Researcher: The target is subunit C of NADH-quinone oxidoreductase from Bacillales, part of a respiratory enzyme that passes electrons from NADH to quinone. This sequence may be only one domain of it: MEEHVQLTPLERYVTRIGEKFGESAIENAYINELAKHVPTLVIQKEQWKEVARFLKEDESLHFEYLSNLHGIDYEDRMEMYYHFYSYKHRQNLAVKIVLPRENPSVCSVAEIWGGADWSERETYDLLGIHFAGHPNLTRIMLPDDWVGYPLRKDYVEYDEEV
The starting binder is a minibinder of 93 residues: EVREVEVKVLADKDGNIFARNYVFIDDKALGITHSFIPLPDELPEDLELYVNEVIDVESGEVVYTLPIPREELEKVFKSKKKVSKVKAKLVEQ
Where on the target does it sit?

Modeller: On a mixed surface. One part is greasy and aromatic: the target's I72, Y74, L126, W146 and L151. Another is acidic: E122, E157, D159 and E160. The binder's Y22 and F24, on strand 2, cover I72, while its K8, K82 and K85 pair with E157 and E160, and its R20 pairs with E122. A binder loop, residues 57 to 61, lies along the target's A35, K36, Y81 and H83. All of this is modelled: structures and outcomes alike are computed, and no one has measured binding.

Researcher: Assume K13L were introduced, in a loop of the binder. Is binding to the target predicted to drop?

Modeller: Yes, predicted to drop, so the parent sequence stays as it is. K13 has no steady contact with the target, and the model finds no reliable placement for the L13 variant. The contacts don't explain the loss.

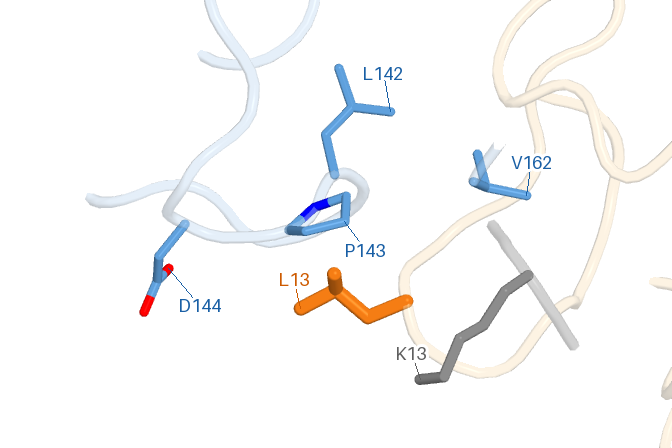
K13L in close-up, with the old side chain in gray, the new one in orange and the target's L142, P143, D144 and V162 in blue. Each close-up shows one of several predicted models, with close polar atoms joined by dashes; the text follows the consensus of the predictions, so the two can differ.

Researcher: Is this binder improved by A11K on strand 1 together with G31V on strand 3?

Modeller: It appears not; predicted binding worsens, and neither change is kept. A11 only grazes the target's W146 and V162, and G31 only grazes H70. With both replaced, the pose becomes uncertain. Nothing here separates the two changes.

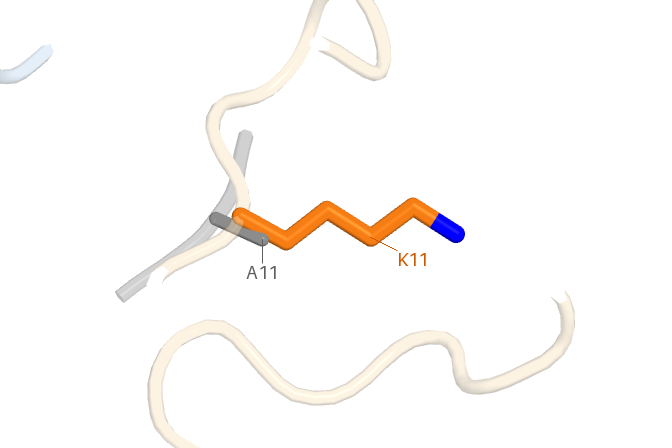
The A11K change, where no target residue is close enough to be drawn.

Researcher: In terms of binding, is the R20L variant, changed on strand 2, an improvement or a regression over the parent sequence?

Modeller: An improvement, by prediction, and L20 joins the parent sequence. R20 forms a salt bridge with the target's E122; L20 gives that up for slight contact with E122 and L151. Perhaps a greasy side chain suits the nearby leucines, though the contacts alone look weaker, not stronger.

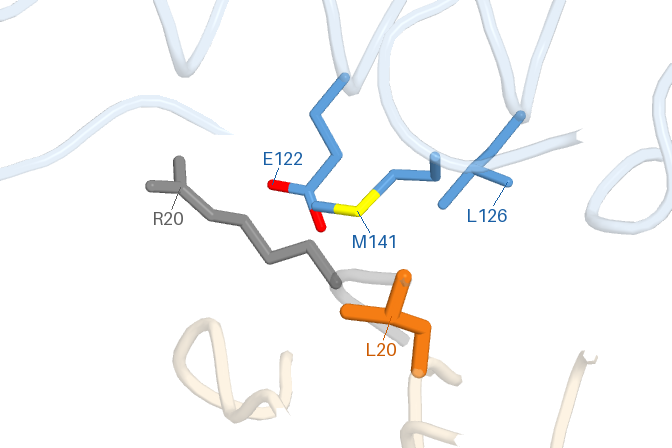
R20L beside the target's E122, L126 and M141.

Researcher: Assume D12F on strand 1 and S59I in the loop were introduced. Is binding predicted to drop?

Modeller: Yes, and by a large margin, so both are dropped. D12 hardly meets the target's P143. S59 sits against A35 and K36, and its backbone hydrogen-bonds to H83. The variant has no dependable pose. Isoleucine may be too bulky for S59's place, but D12F could equally be at fault.

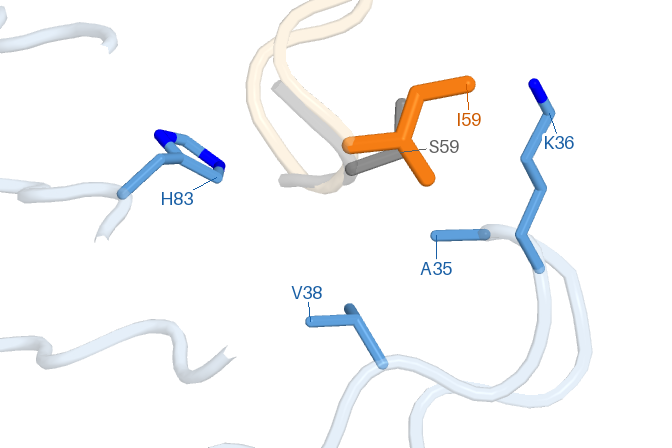
S59I near the target's A35, K36, V38 and H83.

Researcher: Is this binder improved by L20R, which restores the starting arginine, plus K82R in a loop near the other end?

Modeller: It appears not; predicted binding worsens, and L20 and K82 stay. R20 regains its salt bridge with the target's E122 and also touches L126. R82 still rests on W146 and V162 but loses both the salt bridge and the backbone pairing that K82 has with E160. That loss may outweigh the gain at position 20.

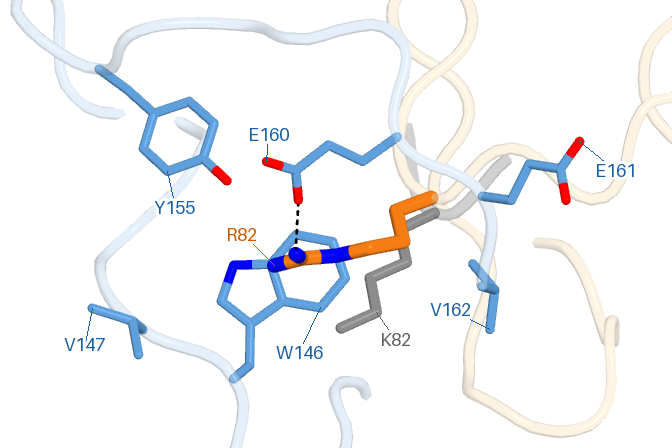
K82R among the target's W146, V147, Y155, E160, E161 and V162.

Researcher: In terms of binding, is the variant with K8E on strand 1, F24Y on strand 2 and A29S on strand 3 an improvement or a regression?

Modeller: A regression, and a large one by prediction; the parent sequence is unchanged. K8 has a salt bridge with the target's E157 and a side-chain hydrogen bond to the backbone of P150. F24 covers Y74 and K153, and A29 touches I72. The triple variant has no trustworthy pose. E8 would place a negative charge near E157, a likely problem, but the three changes can't be told apart.

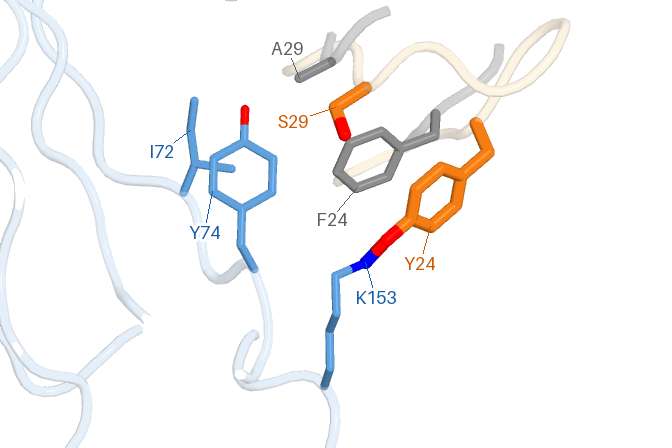
F24Y and A29S beside the target's I72, Y74 and K153.

Researcher: Assume G31V on strand 3 and N52Q on strand 4 were introduced. Is binding predicted to drop?

Modeller: Yes, predicted to drop a long way, and neither is carried forward. G31 makes only slight contact with the target's H70, and N52 makes none that lasts. The variant's pose is unreliable, and the contacts offer no explanation.

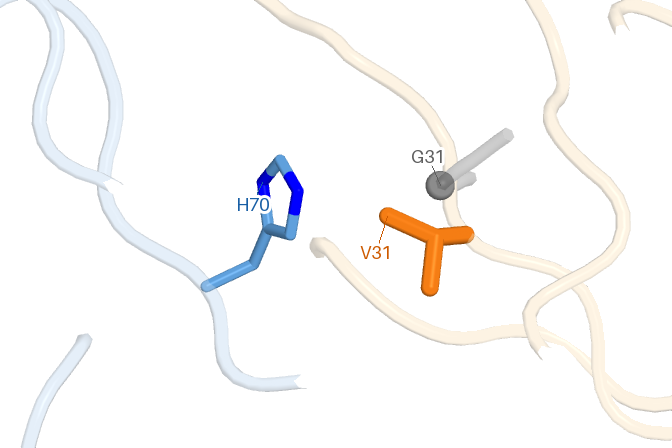
G31V next to the target's H70.

Researcher: Is this binder improved by L20K on strand 2 and V57T in the loop?

Modeller: It appears not; it is expected to bind less well, so both are set aside. K20 gains a salt bridge with the target's E122 and rests on L126 and L151. T57 keeps I72 and its backbone hydrogen bond to H83, but loses V57's contacts with H70 and Y81. Threonine is more polar than valine, which may suit those rings less.

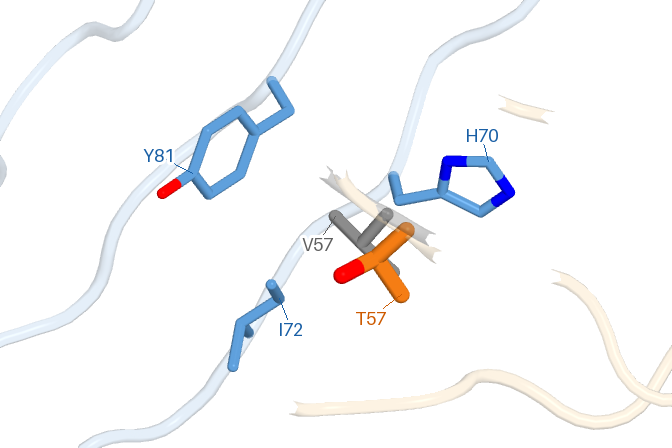
V57T facing the target's H70, I72 and Y81.

Researcher: In terms of binding, is A29S on its own an improvement or a regression over the parent sequence?

Modeller: A regression, predicted to be large, so A29 remains. A29 lies against the target's I72, and the S29 variant has no settled pose. With only one change, the loss belongs to it, at least in this sequence. A polar hydroxyl facing a greasy isoleucine is a plausible reason.

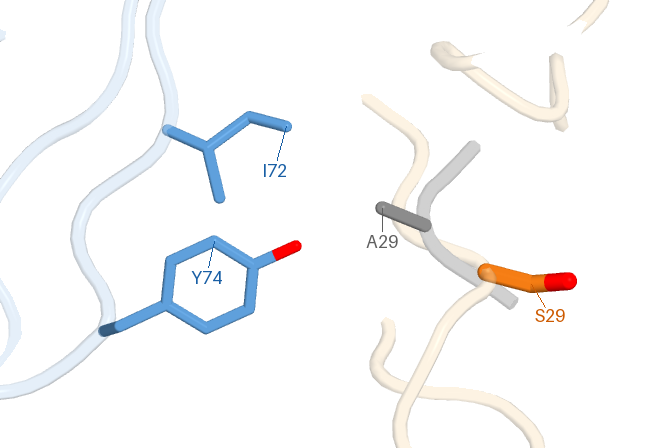
A29S near the target's I72 and Y74.

Researcher: Assume Y22H on strand 2, D56S on strand 4 and E61D in the loop were introduced. Is binding predicted to drop?

Modeller: Yes, far down by prediction, and all three are rejected. Y22 covers the target's I72 and L127, and its side chain hydrogen-bonds to the backbone of D73 and L151. E61 has a salt bridge with K36, while D56 merely brushes L34. The variant's pose is not credible. Aspartate keeps the charge of E61 on a shorter side chain, so reach may matter, but no single change can be blamed.

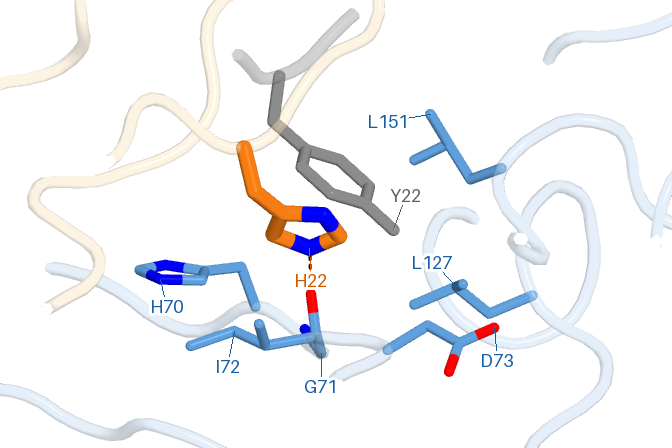
Y22H among the target's H70, G71, I72, D73, L127 and L151.

Researcher: Is this binder improved by K13R and S59H, both in loops?

Modeller: It appears not; predicted binding worsens greatly, and the parent sequence stands. K13 still has no steady partner on the target. S59 is in contact with A35 and K36, with its backbone bonded to H83. The model cannot place the variant with confidence. Histidine is much larger than serine, which may crowd this spot, as isoleucine might have.

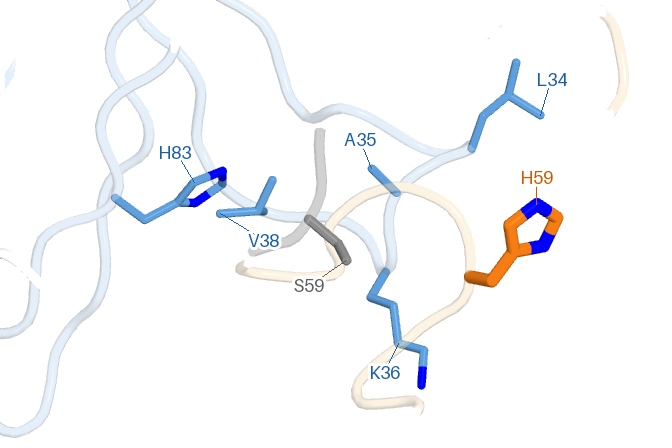
S59H near the target's L34, A35, K36, V38 and H83.

Researcher: In terms of binding, is the variant with D12L on strand 1, E61Y in the loop and V83H on strand 6 an improvement or a regression?

Modeller: A regression, again predicted to be large; nothing is kept. E61 pairs with the target's K36, V83 sits on W146, and D12 has only a glancing contact with P143. The new pose can't be relied on. Tyrosine has no negative charge to offer K36, which may contribute, though the changes came together.

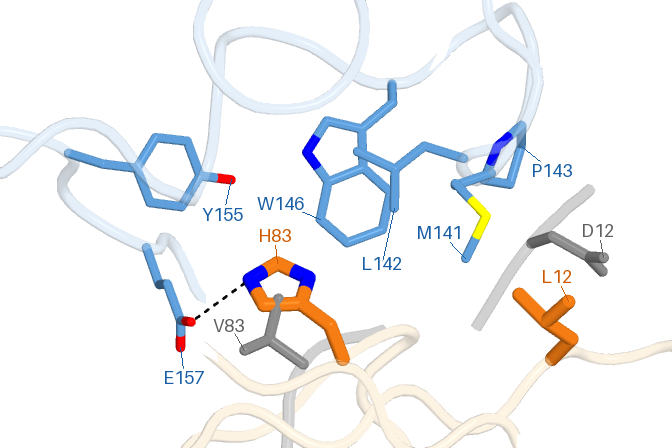
V83H and D12L with the target's M141, L142, P143, W146, Y155 and E157.

Researcher: Assume A29L on strand 3 and E58D in the loop were introduced. Is binding predicted to drop?

Modeller: Yes, predicted to drop sharply, so A29 and E58 stay. A29 touches the target's I72. E58 hydrogen-bonds to N32, lies against Y81 and has a backbone hydrogen bond to H83. No firm pose emerges for the variant. Leucine may be too large for A29's place, or aspartate too short for E58's; the pair can't be separated.

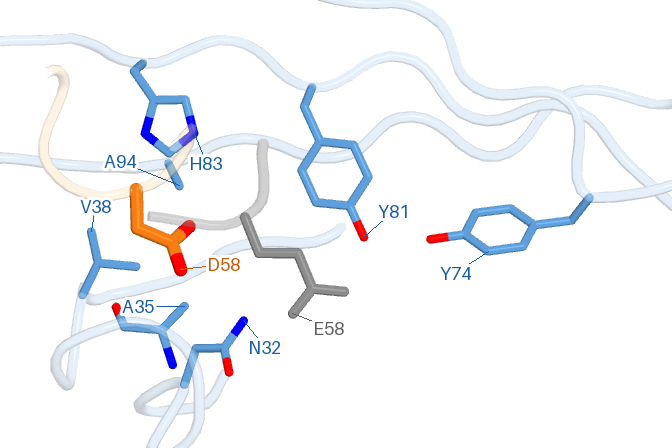
E58D near the target's N32, A35, V38, Y74, Y81, H83 and A94.

Researcher: Is this binder improved by N21G on strand 2 with L30Y and G31V on strand 3?

Modeller: It appears so, by prediction, and all three join the parent sequence. V31 now rests on the target's H70, where G31 scarcely reached. G21 keeps N21's faint contact with L151, and position 30 touches nothing steadily before or after. Elsewhere L20 settles on L151 and H34 reaches W118 and M141, while V57 loses H70. Valine's added greasy surface may help, but G31V also appeared in two weaker variants, so its partners seem to matter.

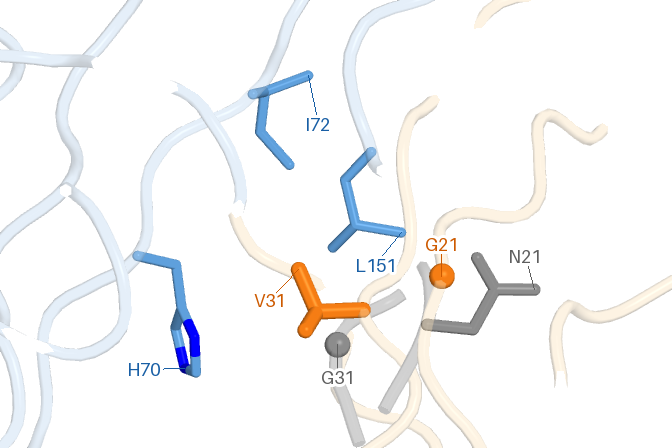
N21G and G31V with the target's H70, I72 and L151.

Researcher: In terms of binding, is the variant with F24R on strand 2 and P40K in a loop an improvement or a regression over the parent sequence?

Modeller: A regression, large by prediction, so F24 and P40 are retained. F24 covers the target's Y74 and K153; R24 instead brings a positive charge close to the positive K153, and repulsion is the likely cost. P40 has no steady contact, and neither does K40. Contacts from L20 to L151, H34 to W118 and E58 to Y30 also vanish.

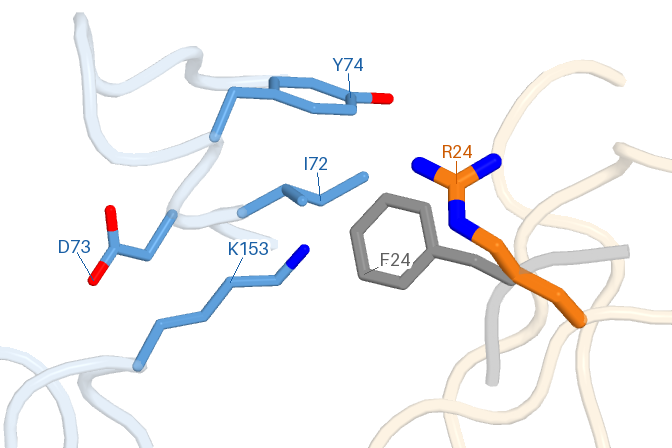
F24R beside the target's I72, D73, Y74 and K153.

Researcher: Assume L20R on strand 2 and A29S on strand 3 were introduced. Is binding predicted to drop?

Modeller: No, it's predicted to rise, and both are carried forward. R20 keeps L20's contacts with the target's L126 and L151 and adds a salt bridge with E122. S29 gives up I72 but hydrogen-bonds to Y74. K13 also gains a salt bridge with D144. The added polar and charged pairings may explain the gain. Both changes appeared earlier in weaker variants, so the surrounding sequence seems to count.

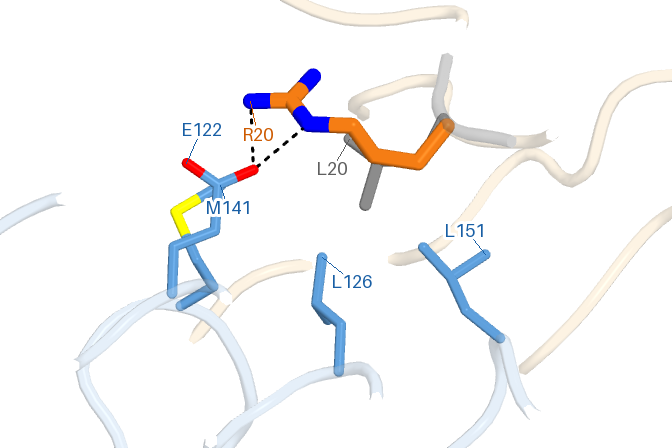
L20R with the target's E122, L126, M141 and L151.

Researcher: Is this binder improved by I17L and Y22A, both on strand 2?

Modeller: It appears so, by prediction, and both are kept. Y22 covers the target's I72 and L151, and its side chain hydrogen-bonds to the backbone of G71; A22 has no steady contact at all. Position 17 touches nothing lasting either way. The contacts don't explain this gain.

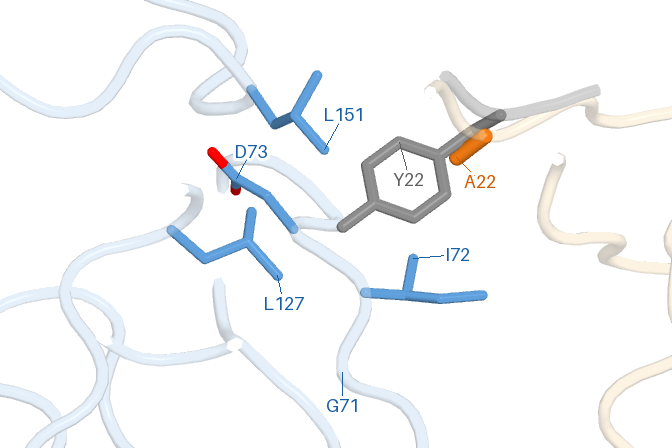
Y22A near the target's G71, I72, D73, L127 and L151.

Researcher: In terms of binding, is the variant with K8M on strand 1 and E58N in the loop an improvement or a regression?

Modeller: A regression, by prediction, so the parent sequence keeps K8 and E58. M8 stays on the target's L151 but loses K8's salt bridge with E157 and its hydrogen bond to the backbone of P150. N58 still touches N32 but loses E58's hydrogen bond to Y30. Methionine has no charge to offer E157, a probable part of the loss.

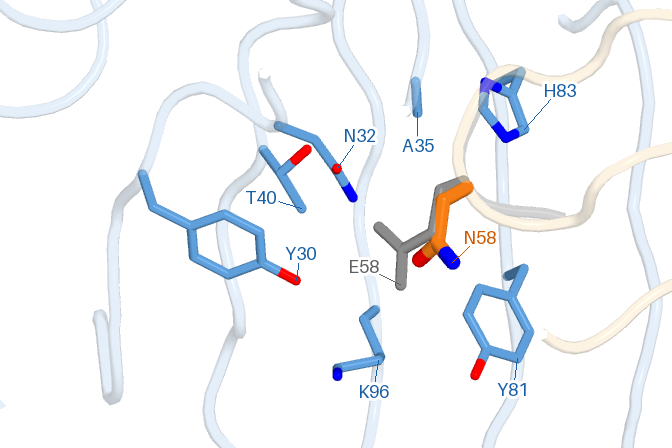
E58N among the target's Y30, N32, A35, T40, Y81, H83 and K96.

Researcher: Which sequence is the overall best, and how does it compare with the start?

Modeller: The parent sequence as it now stands, with I17L, N21G, Y22A, A29S, L30Y and G31V, and with arginine back at position 20. It is predicted to bind far better than the starting design: EVREVEVKVLADKDGNLFARGAVFIDDKSYVITHSFIPLPDELPEDLELYVNEVIDVESGEVVYTLPIPREELEKVFKSKKKVSKVKAKLVEQ

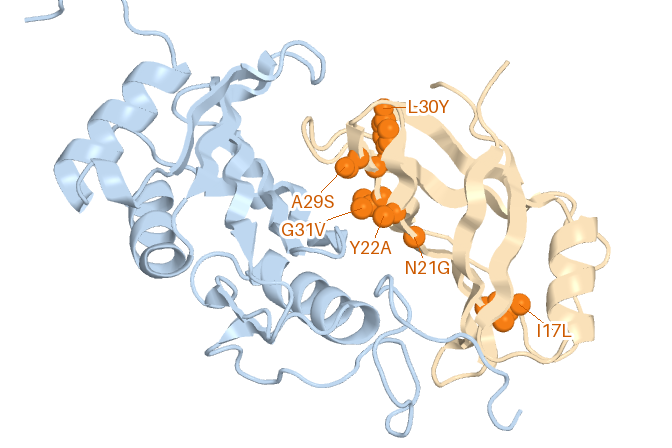
The whole final complex, with the target in pale blue, the binder in pale orange and the side chains that differ from the start as orange spheres.

Researcher: What does this target want from a binder?

Modeller: The predictions favor matching its charges first. Lysines at 8, 82 and 85 answer the target's E157 and E160, K13 answers D144, and R20 answers E122. Every replacement tried at 8, 13 and 82 did worse, though only K13L was tested alone. Position 20 is more forgiving: leucine helped early, and arginine helped later alongside A29S.

They also favor an aromatic, uncharged F24 over I72, Y74 and K153, and V31 against H70. In the loop, V57, E58, S59 and E61 are best left alone: a small residue at 59, and a glutamate at 61 to meet K36. Changes there always came with others, so that advice is tentative.

What to avoid is a negative charge facing E157, a positive one facing K153, and bulk at 29 or 59. Two cautions remain. A29S failed alone yet was part of a later gain, so context matters. And Y22A came with a gain despite losing its contacts, so more contact does not always mean better predicted binding.